The binding site on this DUF2442 domain-containing protein from Rhodospirillales poses a mixed chemical problem. Aromatic side chains, which favor nonpolar company, lie among acidic and basic groups, which are costly to remove from water unless they find a partner. A 92-residue minibinder meets this surface with its second and third helices.

Target sequence: MDQPRVAAVEALSDTLSVAVTWIDGTREVVDLSEPIRRFTMLRPLADPTLFAQVKVVAWGWAIGWGDAEDPDIDYPADRLWQRAQDQRRAAA

Starting binder sequence: SLLMEKAEELLALTKKAEAVTKELQRKGSKATKAEIEHGMEVFRKLLQMNTDFQEYVEEVGAEGDAYIQAVIEYSERIFKELHKLLYKLLAQ

Here is the predicted structure of the unmutated complex.
């Protein structure tokens, strides 16, 4: 995938996961619990109330939490896509 | 060191992004579509590299280094400035 871009995103707060629709129309669930636990900048997302606020930001180049125009926390689409690929490989 | 090489790469991209931000600010409504699109591309690269760098810093345990933190703070400031500016320019 050349430059992954998000068309839609929905929070699955019970598992700290997101249901992602990519710009090519494919959908998948990406588990973010590990990066939330691992990285300081993402750690506030362990709060399911904040996590539930996820939305597409940066014209689809990221998902974000907080203000859509100036999100407090964001996560790049290419990093999200890489995690989706890693999940598929681990399941195989 | 690989950490310092990555810090220098982020710093160089951040300086480029700062220059782009200042030029777009100077032009305001006179910025052409091509100039705004270039700003969007620089923004997309900065978003990715800033996230990648911060993850690497935590992987190697360098989050306490004052120089590394200064680079991250600079990159985040420019990233947020460019993000807000592009949103404003595209809303017109």
């Amino acid at each position: 995938m050349d430059q992954p871009r998000v068309a839609a995103v929905e929070a699955l707060s019970d598992t700290l996961s997101v249901a992602v629709t990519w710009i090519d129309g494919t959908r998948e669930v990406v588990d973010l619990s590990e990066p939330i636990r691992r990285f300081t900048m993402l750690r506030p997302l362990a709060d399911p109330t904040l996590f539930a606020q996820v939305k597409v930001v940066a014209w689809g180049w990221a998902i974000g939490w907080g203000d859509a125009e100036d999100p407090d926390i964001d996560y790049p689409a290419d990093r999200l896509w890489q995690r989706a690929q890693d999940q598929r490989r681990a399941a195989a | 060191s690989l950490l310092m090489e990555k810090a220098e790469e982020l710093l160089a991209l951040t300086k480029k992004a700062e220059a782009v931000t200042k030029e777009l600010q100077r032009k305001g409504s006179k910025a052409t579509k091509a100039e705004i699109e270039h700003g969007m591309e620089v923004f997309r690269k900065l978003l990715q590299m800033n996230t990648d760098f911060q993850e690497y810093v935590e992987e190697v345990g360098a989050e306490g280094d004052a120089y590394i933190q200064a680079v991250i703070e600079y990159s985040e400031r420019i990233f947020k400035e460019l993000h807000k500016l592009l949103y404003k320019l595209l809303a017109q």

Each step mutates the working design, the best so far, and is judged against it. All structures and binding outcomes are computed predictions rather than measurements.

## Step 1: E55Y and L86V

The variant carrying E55Y and L86V shows a large loss of predicted affinity. In the starting binder, Glu55 on helix 2 lies against target Phe39 and pairs with target Arg79, while Leu86 on helix 3 touches target Trp59. The variant cannot be placed reliably, so its contacts are unknown, and neither mutation can be blamed alone. Both are dropped.

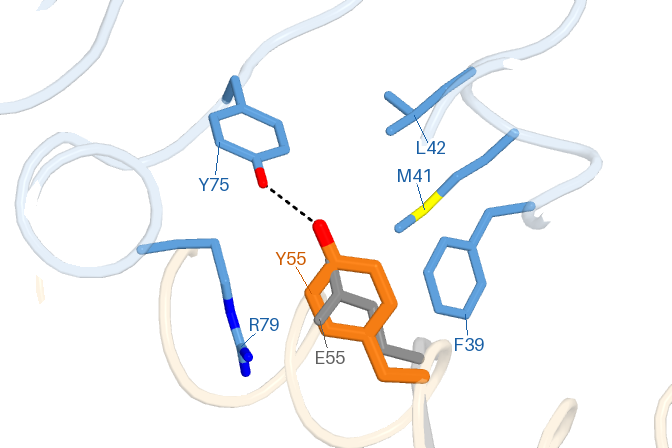
E55Y, with the old side chain gray, the new one orange, and target residues including Phe39 and Arg79 blue. Each close-up shows one of several predicted models, with close polar atoms joined by dashes; the discussion ignores those that don't recur across predictions.

## Step 2: H83K

For H83K, predicted binding deteriorates relative to the working design. Binder His83, on helix 3, rests against target Trp59 and Pro71. Lysine instead forms salt bridges with target Asp70 and Asp74, while binder Lys80 and Lys84 lose theirs to Asp70. The new charge seems to displace existing pairs while sacrificing ring packing, and histidine stays.

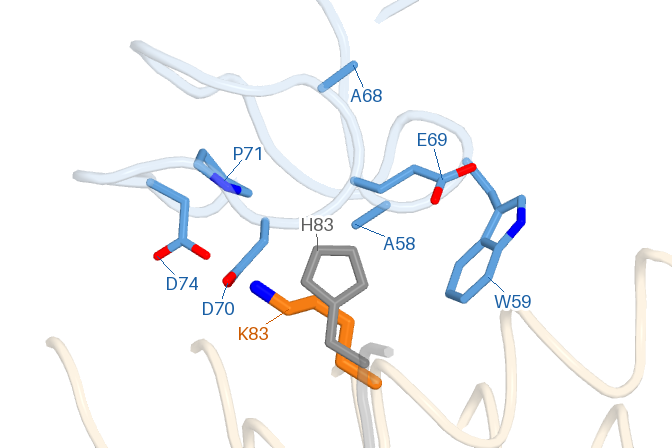
H83K among target Trp59, Asp70, Pro71 and Asp74.

## Step 3: E55D

Set against the working design, E55D is predicted to be far worse. Like glutamate, binder Asp55 touches target Phe39 and pairs with target Arg79, against which it now also packs. Nearby, binder Glu58 loses its packing against target Thr40. The shorter side chain may strain the local fit, although these contacts hardly explain so large a loss. Glutamate is retained.

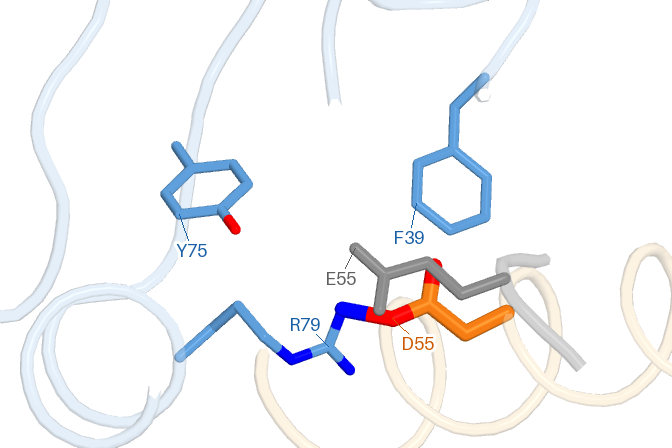
E55D beside target Phe39, Tyr75 and Arg79.

## Step 4: D52N and E58Y

Once D52N and E58Y are introduced on helix 2, the binder is expected to bind more loosely. Its neutral Asn52 touches target Arg79 without the former salt bridge. Its Tyr58 still meets target Phe39, but lacks glutamate's packing and hydrogen bonds with target Thr40. Either loss could be responsible, and neither mutation is kept.

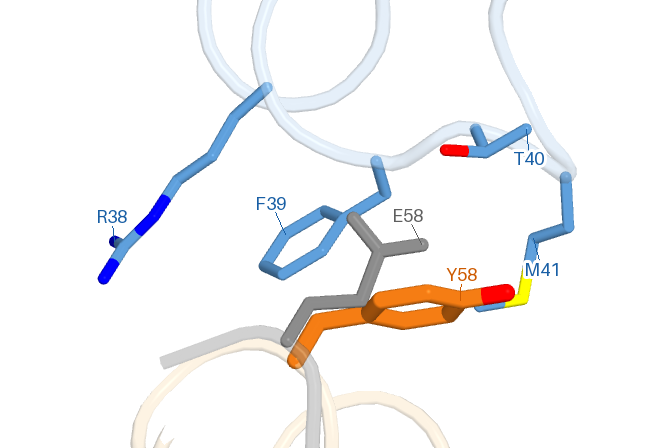
E58Y near target Arg38, Phe39, Thr40 and Met41.

## Step 5: E58D and E59D

The paired substitutions E58D and E59D enhance predicted affinity. Binder Asp58 preserves the contact with target Phe39 and the hydrogen bonds to the backbone and side chain of target Thr40. Next along helix 2, Glu59 only grazes target Arg38, whereas Asp59 forms a salt bridge with it. That bridge is a plausible contributor, but the mutations are not tested separately. Both enter the working design.

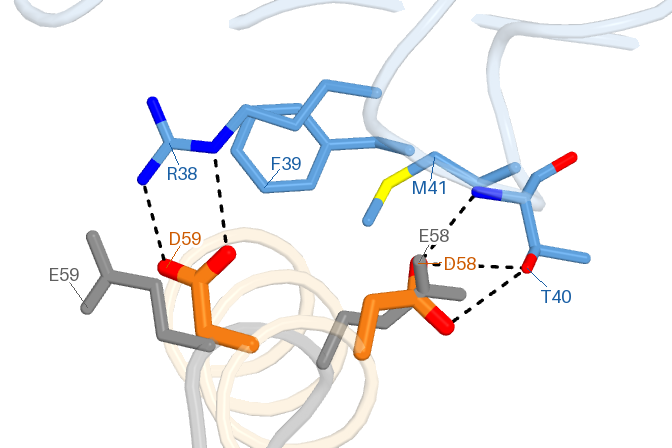
E58D and E59D alongside target Arg38, Phe39 and Thr40.

## Step 6: D59Y

With D59Y, the binder's modelled hold on the target loosens. The salt bridge from binder Asp59 to target Arg38 gives way to a glancing contact from uncharged tyrosine. This suggests that a well-placed carboxylate serves this loop better than aromatic bulk, and aspartate remains.

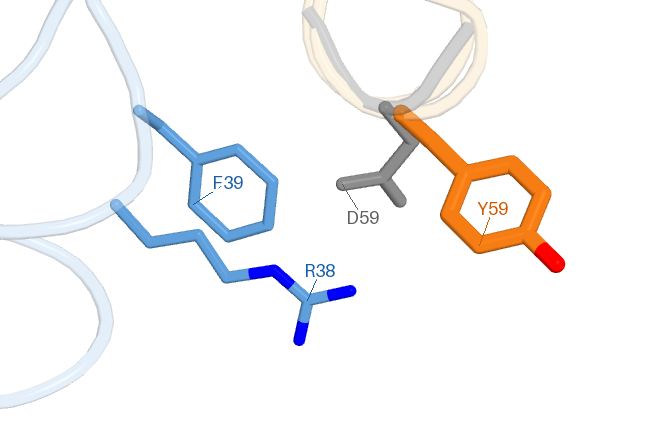
D59Y next to target Arg38 and Phe39.

## Step 7: Q54H and D58T

Combining Q54H and D58T brings a large loss of predicted affinity. Binder His54 touches target Met41 as glutamine does, but binder Thr58 keeps only target Phe39, giving up all contact with target Thr40. Elsewhere, binder Gln48 loses its hydrogen bond to target Asp78, and binder Glu55 gains packing against target Arg79. As in step 4, losing Thr40 accompanies a decline, though a second mutation again clouds the inference. The pair is discarded.

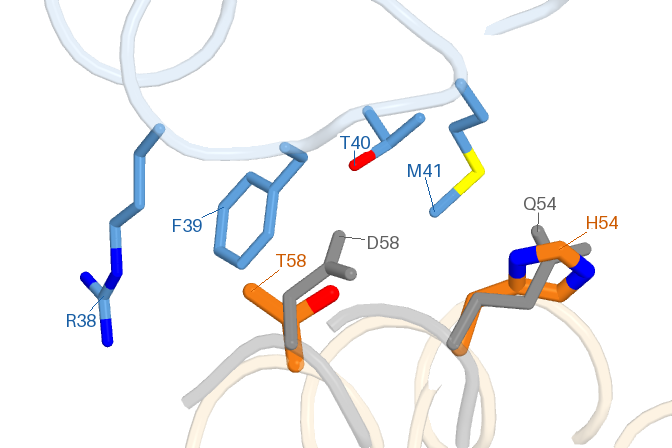
D58T and Q54H with target Phe39, Thr40 and Met41.

## Step 8: R44Y

Under R44Y, predicted binding deteriorates sharply relative to the working design. Binder Arg44, on helix 2, lies against Trp61 on a target strand. No dependable bound structure emerges for the tyrosine variant, so contacts cannot explain the result. Arginine stays.

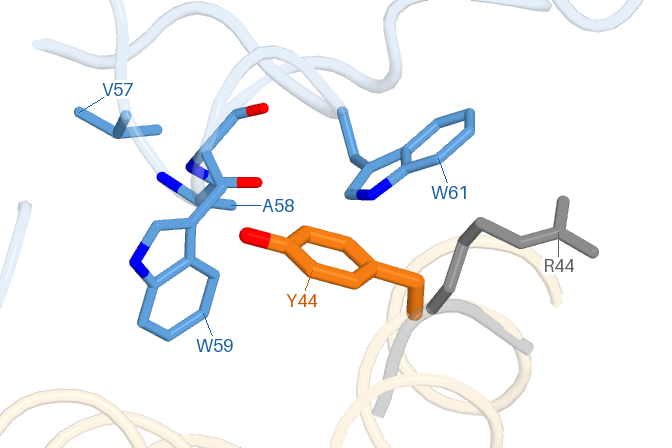
R44Y, laid onto the earlier design's pose, near target Trp59 and Trp61.

## Step 9: Y87I

Compared with the working design, Y87I is computed to be better. Binder Tyr87, on helix 3, lies against target Trp59 and Glu69, and isoleucine keeps both partners. The hydrogen bond that tyrosine makes to Glu69 in the starting complex is already absent, so its hydroxyl may be dispensable. A compact, branched side chain perhaps fits these loops more easily, though the contacts do not establish this. The mutation is carried forward.

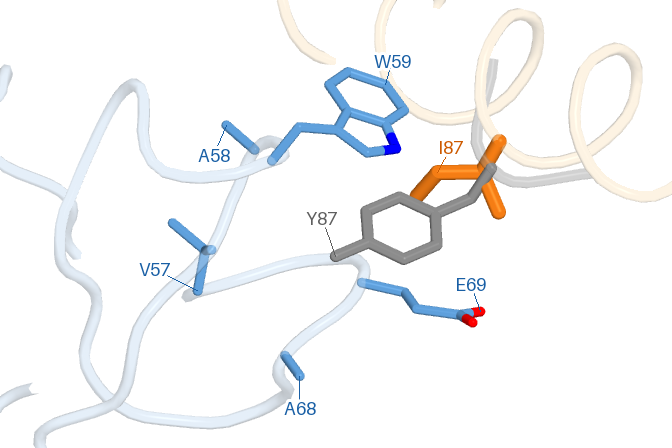
Y87I beside target Trp59 and Glu69.

## Step 10: E55A

Once E55A is made, the binder is predicted to bind more loosely. Its Ala55 still touches target Phe39 but cannot pair with target Arg79, which probably contributes to the loss. Since aspartate keeps that pair and still fares badly in step 3, the position appears to need glutamate's reach as well as its charge. Glutamate is kept.

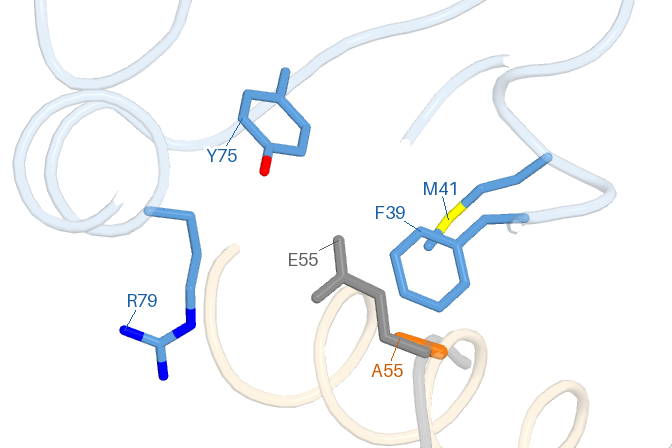
E55A facing target Phe39 and Arg79.

## Step 11: R44E and Q48T

Together, R44E and Q48T reduce predicted affinity. Binder Thr48 reproduces glutamine's packing and hydrogen bond with target Asp78. Binder Glu44 maintains the contact with target Trp61, but puts a negative charge close to that same aspartate. Repulsion is a reasonable explanation, although a cost from threonine cannot be excluded. Neither mutation is retained.

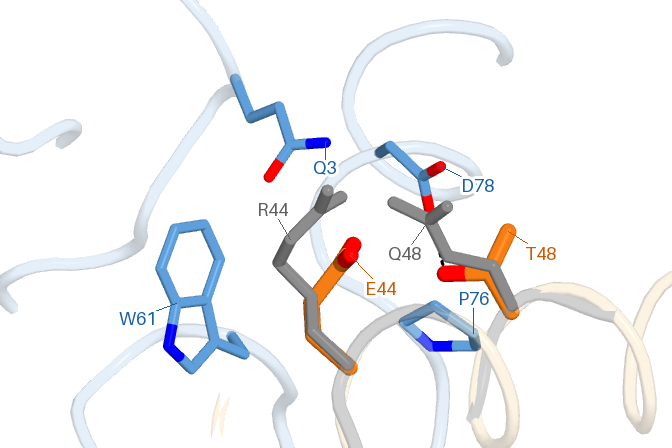
R44E and Q48T near target Trp61 and Asp78.

## Step 12: F79K

With F79K, the predicted hold on the target tightens. Binder Phe79, on helix 3, scarcely reaches target Asp74, whereas lysine forms a salt bridge with this strand residue. Unlike the lysine of step 2, it does so without breaking other pairs, which probably accounts for the benefit. It joins the working design.

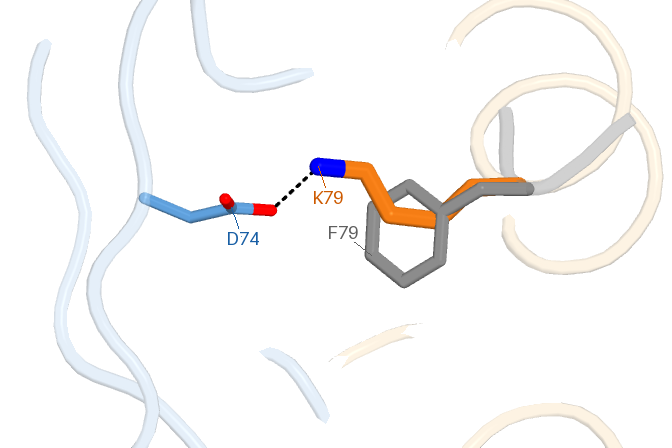
F79K opposite target Asp74.

## Step 13: L90E

The L90E variant is roughly at parity in predicted affinity. Binder Leu90, near the end of helix 3, touches target Trp59, and glutamate keeps that contact while adding a hydrogen bond to it. The bond may merely repay the cost of partly desolvating a charge. The working design keeps leucine.

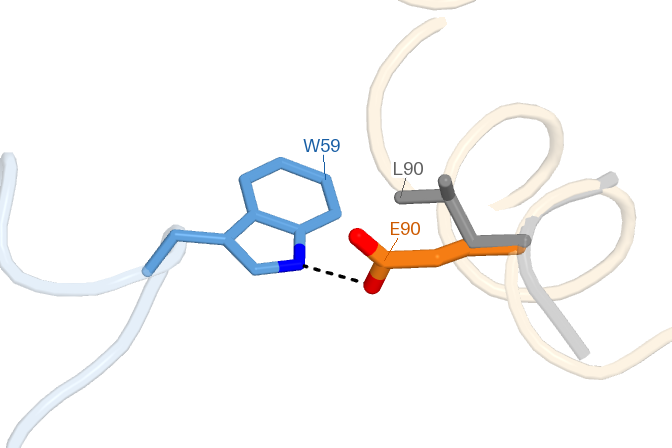
L90E beside target Trp59.

## Step 14: R44Y

When R44Y is tried in the present working design, predicted binding is essentially unchanged. Binder Tyr44 lies against target Trp61, as arginine does, and also touches target Gln3. The contrast with step 8 may reflect the intervening Y87I and F79K mutations, or uncertainty in the earlier prediction. Arginine is left in place.

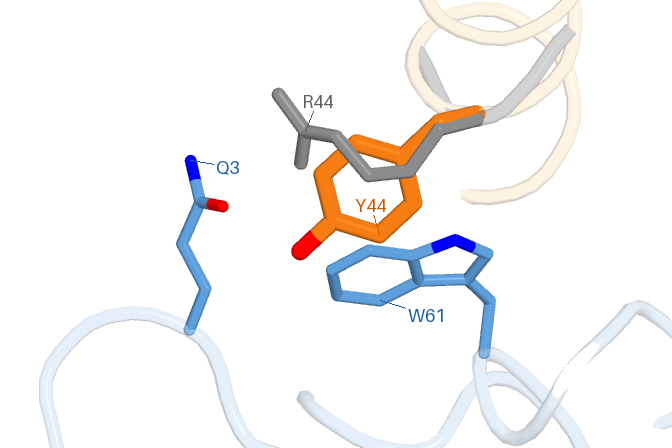
R44Y with target Gln3 and Trp61.

## Step 15: F43Y and L90I

Against the working design, F43Y with L90I is modelled as about equivalent. On binder helix 2, Phe43 touches target Ala58 and Trp59, while Tyr43 keeps only the alanine. Binder Ile90 meets Trp59 just as leucine does. Other side chains may cover the tryptophan well enough, though offsetting effects are possible. Neither mutation is taken up.

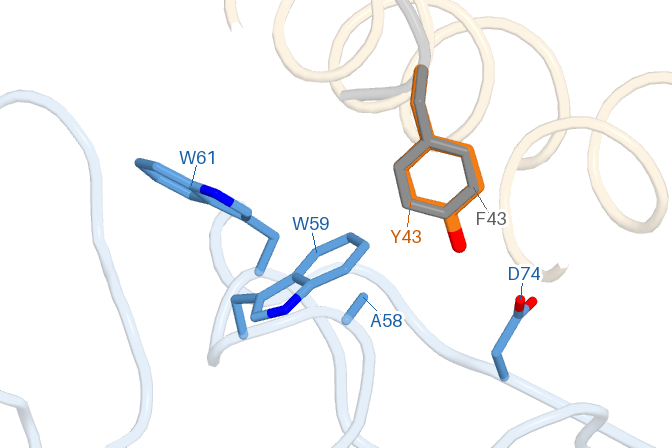
F43Y near target Ala58, Trp59 and Trp61.

## Step 16: R44K

Once R44K is in place, the binder is expected to bind much as before. Its Lys44 keeps the contact with target Trp61 and gains a hydrogen bond to target Gln3, while binder Gln48 loses one to target Asp78. The two changes may cancel, and the working design stands.

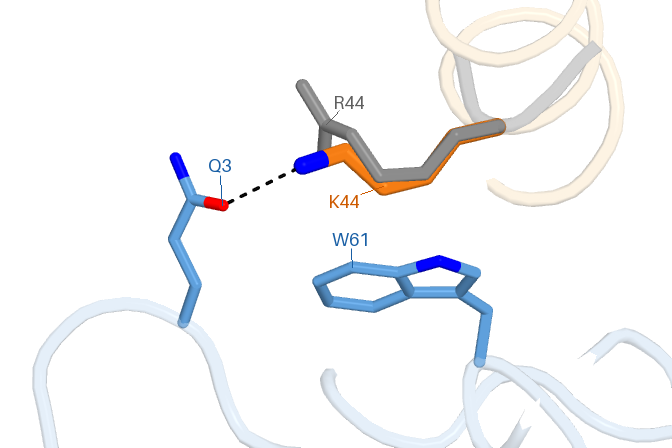
R44K next to target Gln3 and Trp61.

## Step 17: L90A

The L90A substitution is approximately neutral for predicted affinity. Binder Ala90 has no persistent contact to replace leucine's with target Trp59. Binder Phe43 also parts from Trp59, and binder His83 from target Glu69. Tolerance of alanine, as of glutamate, suggests that position 90 contributes little. The mutation is not carried forward.

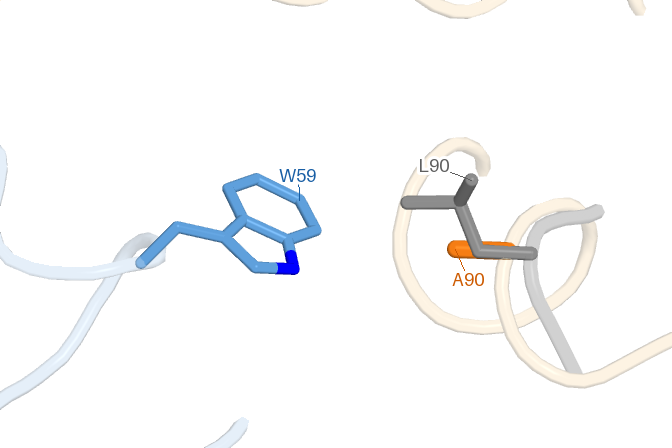
L90A near target Trp59.

## The resulting design and its interface

The best design carries E58D, E59D, F79K and Y87I, and is predicted to bind far better than the starting one.

Final binder sequence: SLLMEKAEELLALTKKAEAVTKELQRKGSKATKAEIEHGMEVFRKLLQMNTDFQEYVDDVGAEGDAYIQAVIEYSERIKKELHKLLIKLLAQ

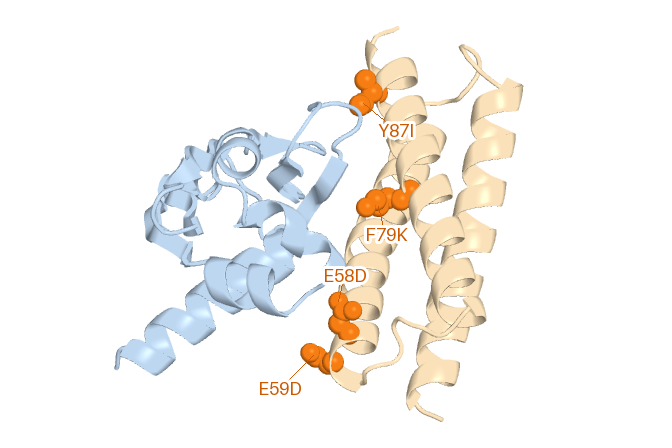
The whole final complex, with the target pale blue, the binder pale orange, and side chains that differ from the start as orange spheres.

The predictions favor a binder that presents two oppositely charged patches alongside a nonpolar surface. On its helix 2, Asp52 and Glu55 pair with target Arg79, Asp58 accepts hydrogen bonds from target Thr40, and Asp59 pairs with target Arg38. Length matters among these acids, with glutamate preferred at 55 and aspartates preferred jointly at 58 and 59. On helix 3, Lys79 meets target Asp74, while Lys80 and Lys84 meet target Asp70.

Binder Met40, Phe43, His83, Leu86 and Ile87 surround target Trp59, with histidine favored over lysine at 83 and isoleucine over tyrosine at 87. Binder Leu47 and Thr51 cover target Pro76, although neither is varied. Binder position 90 is permissive, and position 44 accepts lysine or tyrosine in the final background.

The predictions disfavor shortening or removing the binder's acid at 55, replacing that at 59 with tyrosine, and adding a charge that disrupts existing pairs. More tentatively, since the evidence comes from paired mutations, they also disfavor losing the hydrogen bonds to target Thr40 or placing an acid beside target Asp78.